# Substitutions in a minibinder for a Streptomyces Fur family regulator

How can a small protein satisfy the polar backbone of an exposed strand while also covering the oily side chains beside it? That is the problem posed by this site on a Streptomyces ferric uptake regulator, a Fur family transcriptional regulator. All structures and binding effects described here are computed rather than measured.

Target sequence: MTAASDATRERPRRPRTVERKAEVVAALRESGGFLSAKDLYTSMIDGGTHIGLTTVYRALAAAYAVGEVEAVHGRGGARVYRYLPPAHEHHLRCRTCGAGVPFVSRALEDWLERLGPRHGFETVRHAVVLTGVCSRCTGSEQG

Starting binder sequence: SQKVVVEIVNGDAVFELKTPGGIIKTRLNLDSLKLSPKISKEERKEIIEEYIRHIVEAVAKKFGVEVNITIKN

Predicted structure:
């Protein structure tokens, strides 16, 4: 929900710029935890950042789409976000041509973090490399 | 959303995904999860099925497709 524009509020002219996404992601990283979009917005406003709530939502959606943040449902069902470090890349590798496709999955990482406490075991080790045959090679080879 | 049937073959989850660029065939080594041997048989099955669903969904998202997953075995 966007607040009404007001000259005294110094709202940004470009609410969904690359610079605004980077600011929102950095604020989330600095928090070190899970925040709803509203709580992140409030934190940024309290810290002196001039930004609108709609811009925070759009920035988080953009960051989530590219794997820079994770999103889960918190208590009460509200969507909360956490910074995802780049080191959580996984790979799909074609065994025929060697092409590699990196991917990230926030849902997978969140699930893995819950797995230990939920099932009462000490360690979940996780490194994912899928192998297969890419679409180009599938059209021209046997599996 | 497309149907994706995942088969378990010799400790691997095997599936195909239809993407805008064509069909890809994918194999996931289930030992990559590194589950403790102390986990019960029933819990292990549940965890592995959740793992497979998360992986298939992550790959599908990378290729911009929605999936409906069925796991055999």
């Amino acid at each position: 929900m966007t607040a009404a524009s007001d000259a005294t509020r110094e709202r940004p002219r470009r609410p969904r710029t690359v610079e605004r996404k980077a600011e929102v992601v950095a604020a989330l990283r600095e928090s070190g935890g899970f925040l709803s979009a509203k709580d992140l917005y409030t934190s940024m406003i309290d810290g002196g950042t001039h930004i609108g709530l709609t811009t925070v939502y759009r920035a988080l959606a953009a960051a989530y789409a590219v794997g820079e943040v994770e999103a889960v449902h918190g208590r009460g069902g509200a969507r909360v976000y956490r910074y995802l470090p780049p080191a959580h890349e996984h790979h799909l590798r074609c065994r025929t041509c060697g092409a590699g496709v990196p991917f990230v999955s926030r849902a997978l990482e969140d699930w893995l973090e819950r797995l230990g406490p939920r099932h009462g075991f000490e360690t979940v080790r996780h490194a994912v490399v899928l192998t297969g045959v890419c679409s180009r090679c599938t059209g021209s080879e046997q599996g | 959303s497309q149907k994706v049937v995942v088969e378990i073959v010799n400790g691997d989850a095997v599936f195909e995904l239809k993407t805008p660029g064509g069909i890809i065939k994918t194999r996931l080594n289930l030992d990559s999860l590194k589950l403790s041997p102390k986990i019960s048989k029933e819990e292990r099955k549940e965890i592995i099925e959740e793992y497979i669903r998360h992986i298939v969904e992550a790959v599908a998202k990378k290729f911009g497709v929605e999936v409906n997953i069925t796991i055999k075995n």

The 73-residue binder pairs its third strand with the target's strand around Thr131 and Val133. Its helix lies across target Phe103, Leu108 and Trp111, and a loop reaches target Phe121. Substitutions are always in the binder, and residues numbered above 73 always belong to the target. Each mutant is made from and compared with the template, the best design so far.

## S36T/I39T/A58P/K62E

How does S36T/I39T/A58P/K62E stack up against the template? Behind it in predicted binding. The mutant cannot be placed reliably on the target, so explanations are tentative. Thr39 offers less nonpolar surface than the isoleucine resting on target Phe121, Pro58 may strain the helix over Phe103, and Glu62 reverses the charge of a lysine that reaches Val101, Pro102 and Phe103.

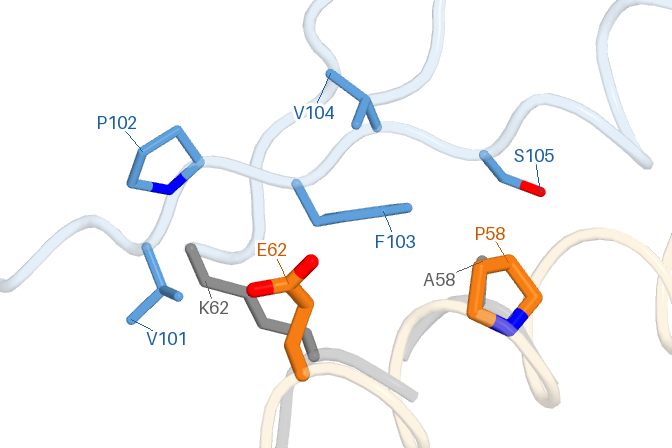
K62E and A58P overlaid on the earlier pose near target Val101, Pro102 and Phe103, with old side chains gray, new ones orange and target residues blue. Dashes in these pictures mark polar contacts in a single prediction; a bond that most other predictions lack is treated as absent in the text.

## R27E/K34E/K62R

Good or bad for binding: R27E/K34E/K62R? Good, by prediction. On the pairing strand, Glu27 keeps the backbone hydrogen bond to target Thr131 and adds a salt bridge to Arg95, where arginine offered a like charge. Binder Asn29 also gains a backbone bond to Val129. Arg62 preserves the lysine's contacts, while loop residue Glu34 only grazes the target. Charge matching and longer strand pairing plausibly help, and this mutant becomes the template.

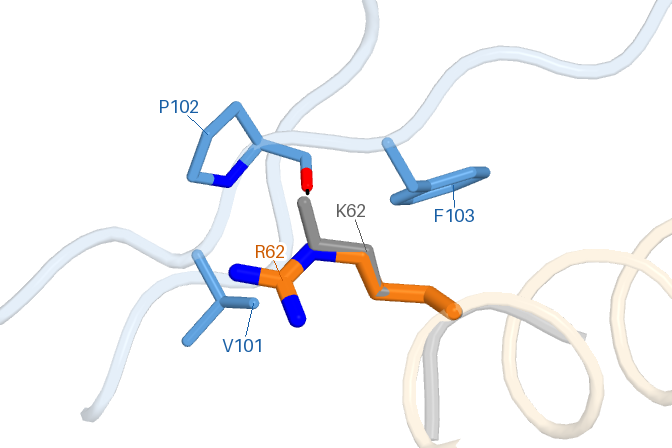
K62R beside target Val101, Pro102 and Phe103.

## K25Y/E34T/R62Y

What consequence does K25Y/E34T/R62Y have? Predicted binding becomes weaker. Tyr25 adds contact with target Arg95 and Val133, but Tyr62 loses the helix's hydrogen bond to the Pro102 backbone. Binder Asn29 and Ser32 also let go of Val129. These losses may outweigh the tyrosine's added surface.

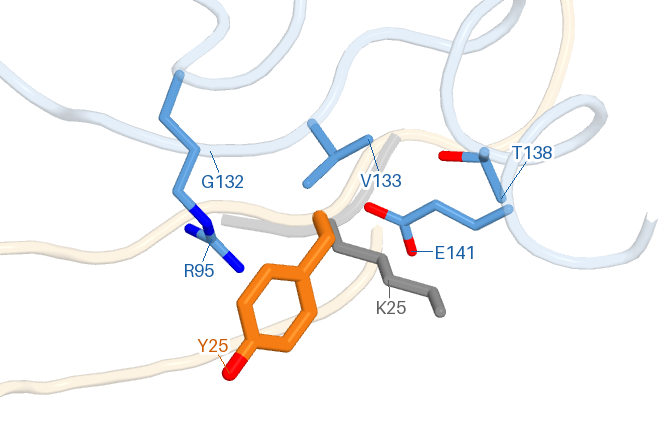
K25Y near target Arg95 and Val133.

## E27R/I55N/A58R/F63L

How would binding shift if the binder took on E27R/I55N/A58R/F63L? It is predicted to weaken sharply. No trustworthy arrangement emerges. Arg27 puts a positive charge back near target Arg95, Asn55 brings a polar amide to the patch of Leu108, Val128 and Leu130, and Arg58 may crowd Phe103. Any of these could contribute.

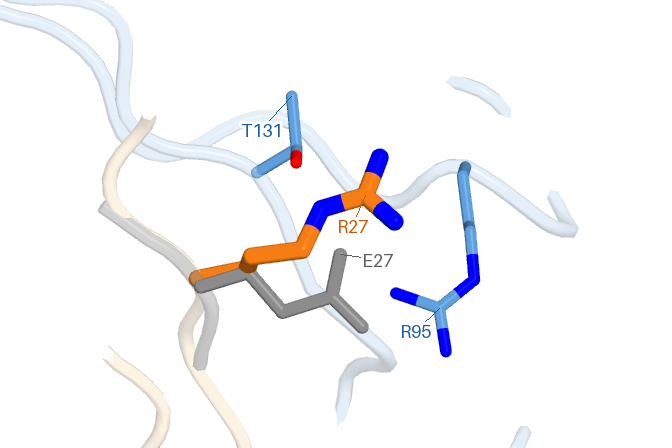
E27R overlaid on the earlier pose near target Arg95 and Thr131.

## I24V/L33V/E34Q/I55L

Tighter or looser binding after I24V/L33V/E34Q/I55L? Looser, the model says. Shortening to valine costs strand position 24 its contact with target Cys134, and loop position 33 its contact with His126. In the helix, Leu55 keeps Leu108 but trades Val128 and Leu130 for Phe103. These side chains all remain hydrophobic, which suggests that reach and shape matter too.

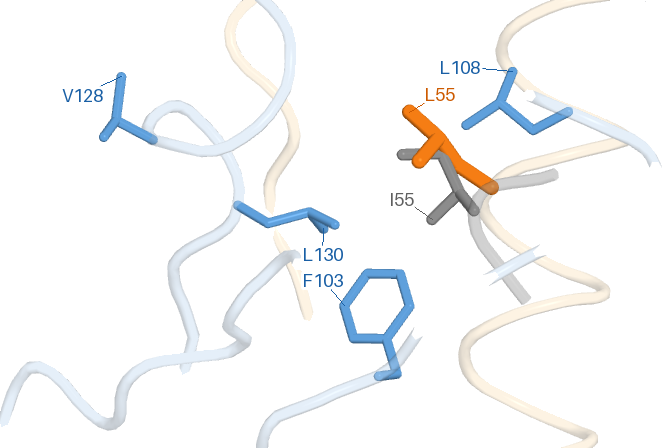
I55L among target Phe103, Leu108, Val128 and Leu130.

## V14Y/F15W/T26A/N29D

Does V14Y/F15W/T26A/N29D damage binding? It doesn't; predicted binding improves. Trp15, on the second strand, reaches target Leu130, which the template's phenylalanine does not steadily touch. Ala26 retreats from that same leucine, possibly making room for the larger ring. Asp29 retains its hold on Val129, and Tyr14 makes no lasting contact. No single substitution can be credited, and all carry forward.

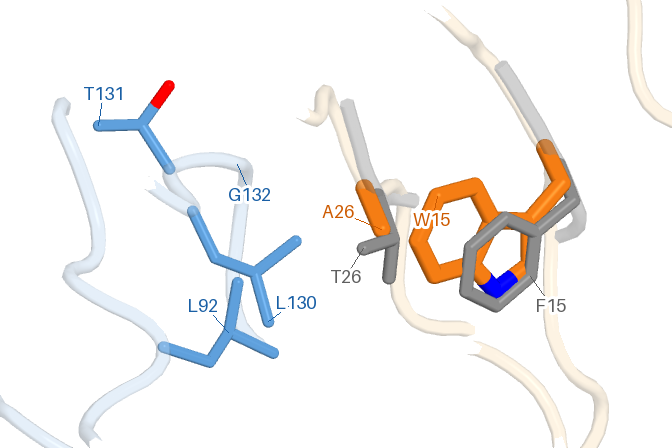
T26A and F15W near target Leu92 and Leu130.

## L28I/D29S/E43S/Y51I

Where does L28I/D29S/E43S/Y51I stand against the template? Far behind it in predicted binding. Its position on the target is uncertain. Ile51 removes a broad ring that covers target Leu108 and Trp111 from the helix, while Ile28 changes the branching of a strand residue lying against Leu130. Poorer hydrophobic fit is a reasonable guess.

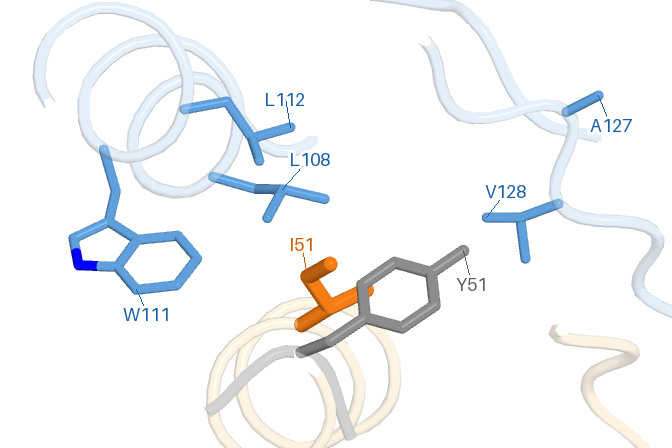
Y51I near target Leu108 and Trp111.

## K25L/A26I/I39L/E66D

Is K25L/A26I/I39L/E66D good or bad for binding? Neither, as modelled. Leu25 adds contact with target Val133 and Thr138, and Ile26 meets Leu92. However, binder Trp15 leaves Leu130, Ile23 slips off Thr138, and Leu39 loses Phe121. Gains and losses seem to cancel, and the template stays.

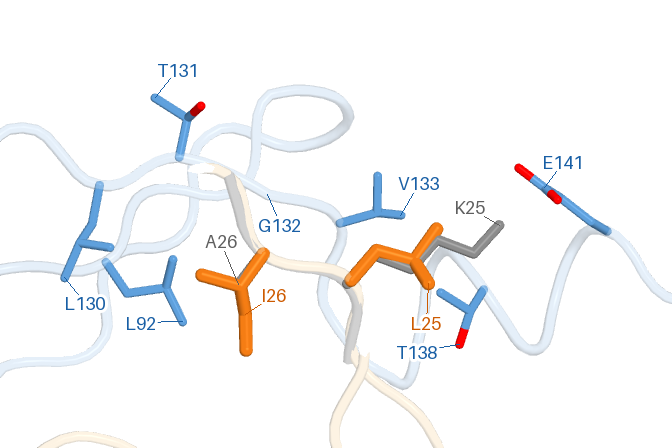
K25L and A26I near target Leu92, Leu130, Val133 and Thr138.

## E27D/S36Y/I55L/F63T

What does E27D/S36Y/I55L/F63T do to binding? Predicted binding becomes much weaker. Asp27 keeps the salt bridge to target Arg95 and adds a hydrogen bond to Thr131. Yet Leu55 abandons Leu108, Val128 and Leu130 for Phe103, Thr63 loses Val101, and Tyr36 leaves Phe121. An intact charge pair apparently cannot offset so much lost packing.

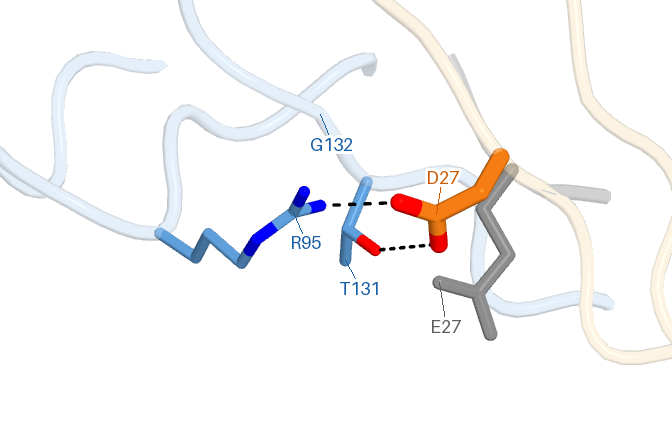
E27D beside target Arg95 and Thr131.

## E27M/S32Q/S36P/H54P

How would E27M/S32Q/S36P/H54P shift binding? By prediction, hardly at all. Met27 gives up the salt bridge to target Arg95, and Pro54 gives up Trp111. Gln32 retains backbone pairing with Ala127, Pro36 stays against Phe121, and binder Ala58 gains Ser105. The contacts do not explain why the losses cost so little. The template is kept.

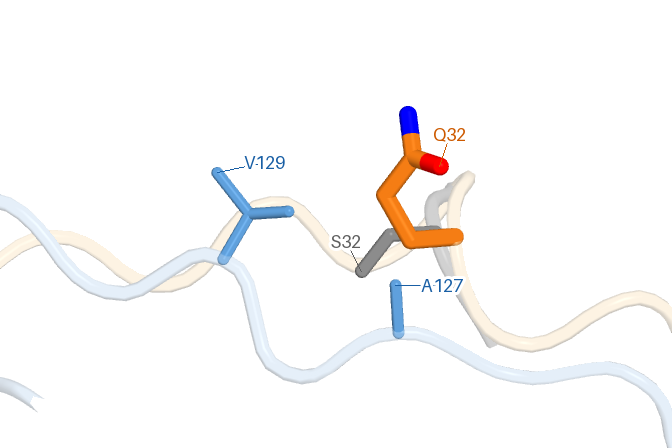
S32Q beside target Ala127 and Val129.

## G22D/E27Y/I55F/R62L

Does G22D/E27Y/I55F/R62L make binding tighter or looser? Much looser, in the prediction. The model finds no dependable docking. Phe55 may fit poorly among target Leu108, Val128 and Leu130, Tyr27 has no charge to offer Arg95, and Leu62 lacks a side-chain donor for the Pro102 backbone. Asp22 also replaces a flexible loop glycine.

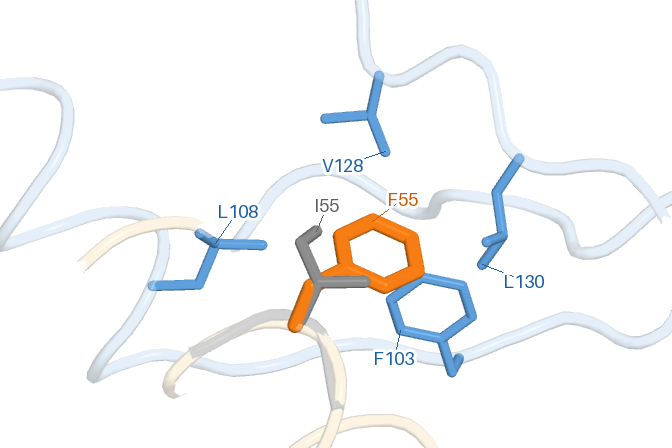
I55F overlaid on the earlier pose among target Phe103, Leu108, Val128 and Leu130.

## S32K/S36P/E43V/N73Q

Is binding harmed by S32K/S36P/E43V/N73Q? No; it is predicted to improve. Lys32 keeps the backbone pairing with target Ala127 and the contact with Val129, though serine's additional hydrogen bond goes. Pro36 still meets Phe121, Val43 only brushes His119, and Gln73 has no steady partner. These contacts offer no clear explanation, although proline might stiffen the loop. This mutant becomes the template.

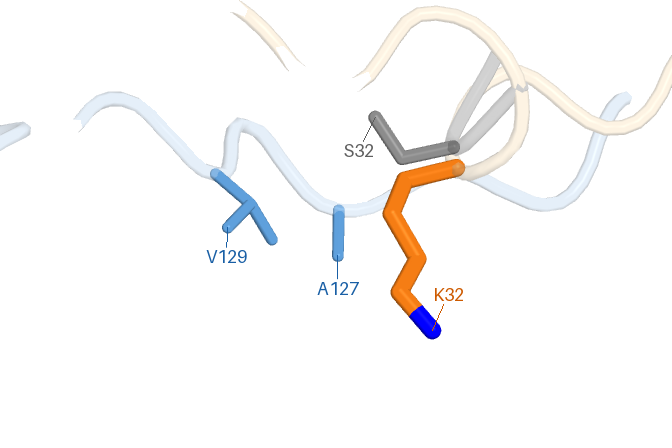
S32K beside target Ala127 and Val129.

## E27M/I55V/R62I/F63Y

How does E27M/I55V/R62I/F63Y compare with the template? It falls behind in predicted binding. Met27 drops the salt bridge to target Arg95, the shorter Val55 misses Val128, Ile62 loses the hydrogen bond to Pro102, and Tyr63 only skims Val101. Since E27M also appears in a mutant that holds level, the helix substitutions are the likelier cause.

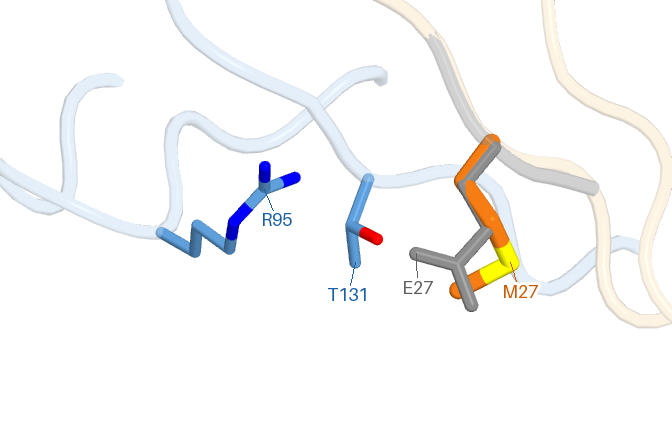
E27M beside target Arg95 and Thr131.

## G22Y/E27L/K32S/I47F

Good or bad for binding: G22Y/E27L/K32S/I47F? Bad, as computed. Tyr22 settles against target Ser135 and Ser32 stays paired with Ala127, but Leu27 loses the salt bridge and Phe47 loses Trp111. Hydrogen bonds also vanish from binder Ile23 to Thr138, Lys25 to Val133, and Glu50 to Trp111. The bulky rings may unsettle both strand and helix.

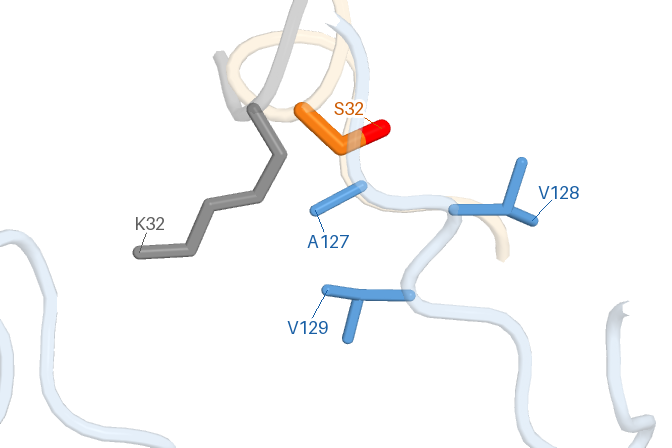
K32S near target Ala127, Val128 and Val129, with the old binder overlaid on the new pose.

## E27D/L28M/A58P

What follows from E27D/L28M/A58P? Predicted binding becomes weaker. Asp27 again holds target Arg95, and Pro58 still touches Phe103. But Met28 makes only slight contact with Leu130, binder Trp15 loses that leucine too, and Asp29 no longer rests against Val129. Uncovering Leu130 is a plausible cause, as is proline strain in the helix.

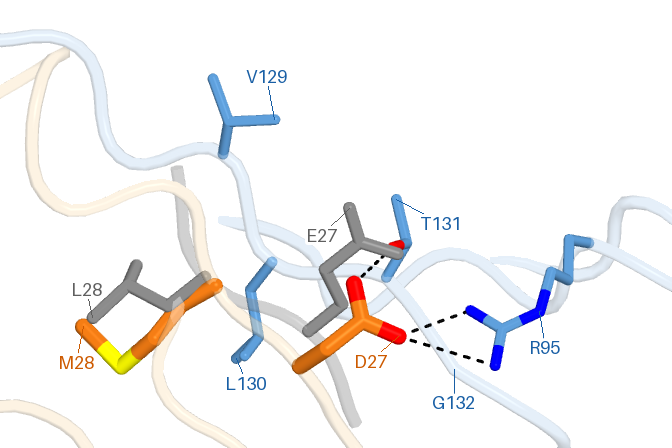
E27D and L28M near target Arg95, Val129, Leu130 and Thr131.

## L33D/E34F/P36H/Y51N

How would binding respond to L33D/E34F/P36H/Y51N? It is expected to weaken greatly. Asp33 forfeits the leucine's contact with target Leu115, Phe34 loses the template's backbone bond to Arg125, and binder Lys32 releases Ala127 and Val129. In the helix, Asn51 no longer reaches Leu108. Polar groups at these hydrophobic positions probably loosen the loop and helix together.

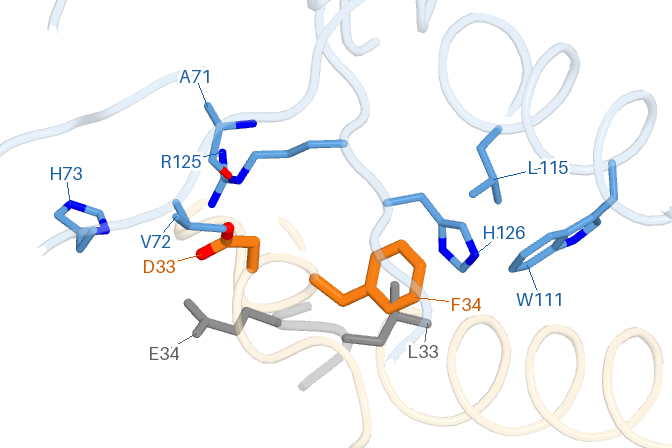
E34F and L33D near target Leu115, Arg125 and His126.

## E34N/I39L/I47L/R62K

Tighter or looser after E34N/I39L/I47L/R62K? Neither, really, by prediction. Leu39 keeps target Phe121, Leu47 keeps Trp111, Leu115 and His119, and Lys62 reproduces the arginine's contacts. Asn34 still hydrogen-bonds to the Arg125 backbone. Similar chemistry seems to do the same work, and the template is unchanged.

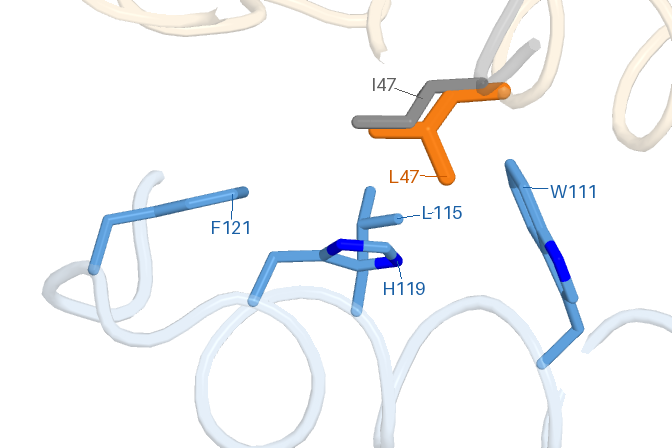
I47L among target Trp111, Leu115, His119 and Phe121.

## The final design

The best design combines R27E/K34E/K62R, V14Y/F15W/T26A/N29D and S32K/S36P/E43V/N73Q. It is predicted to bind far better than the starting binder, with a confidently modelled interface.

Final binder sequence: SQKVVVEIVNGDAYWELKTPGGIIKAELDLDKLELPPKISKEVRKEIIEEYIRHIVEAVAKRFGVEVNITIKQ

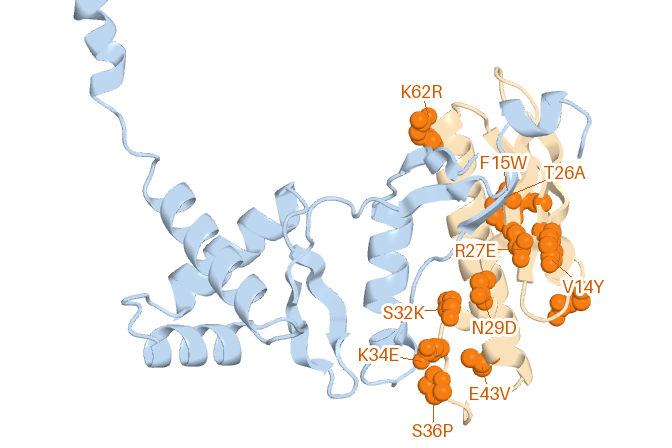
The final complex, with the target pale blue, the binder pale orange and side chains that differ from the start as orange spheres.

## What this target wants from a binder

The predictions favor extended backbone pairing, with binder positions 25, 27, 29, 32 and 34 bonding to target Val133, Thr131, Val129, Ala127 and Arg125. Glutamate at 27 complements Arg95, although that salt bridge appears neither essential nor sufficient.

They also favor well-fitted hydrophobic cover. Binder Trp15 and Leu28 cover target Leu130, with a small alanine at 26 alongside. Ile55 spans Leu108, Val128 and Leu130, Tyr51 lies over Leu108 and Trp111, and Ala58, Val59 and Phe63 meet Phe103 and Val101. Leu33 and Pro36 suit the loop. Isoleucine or leucine serves at 39 and 47, while position 62 suits arginine or lysine, both able to lie along Val101 and Phe103 and donate a hydrogen bond to Pro102.

The changes to avoid are replacing Ile55, even with a close relative, removing the ring of Tyr51, altering Gly22, Leu28, Leu33, Ala58 or Phe63, and losing the basic side chain at 62. Every mutant with such a change has weaker predicted binding, but each carries several substitutions, so the blame at any one position remains an inference.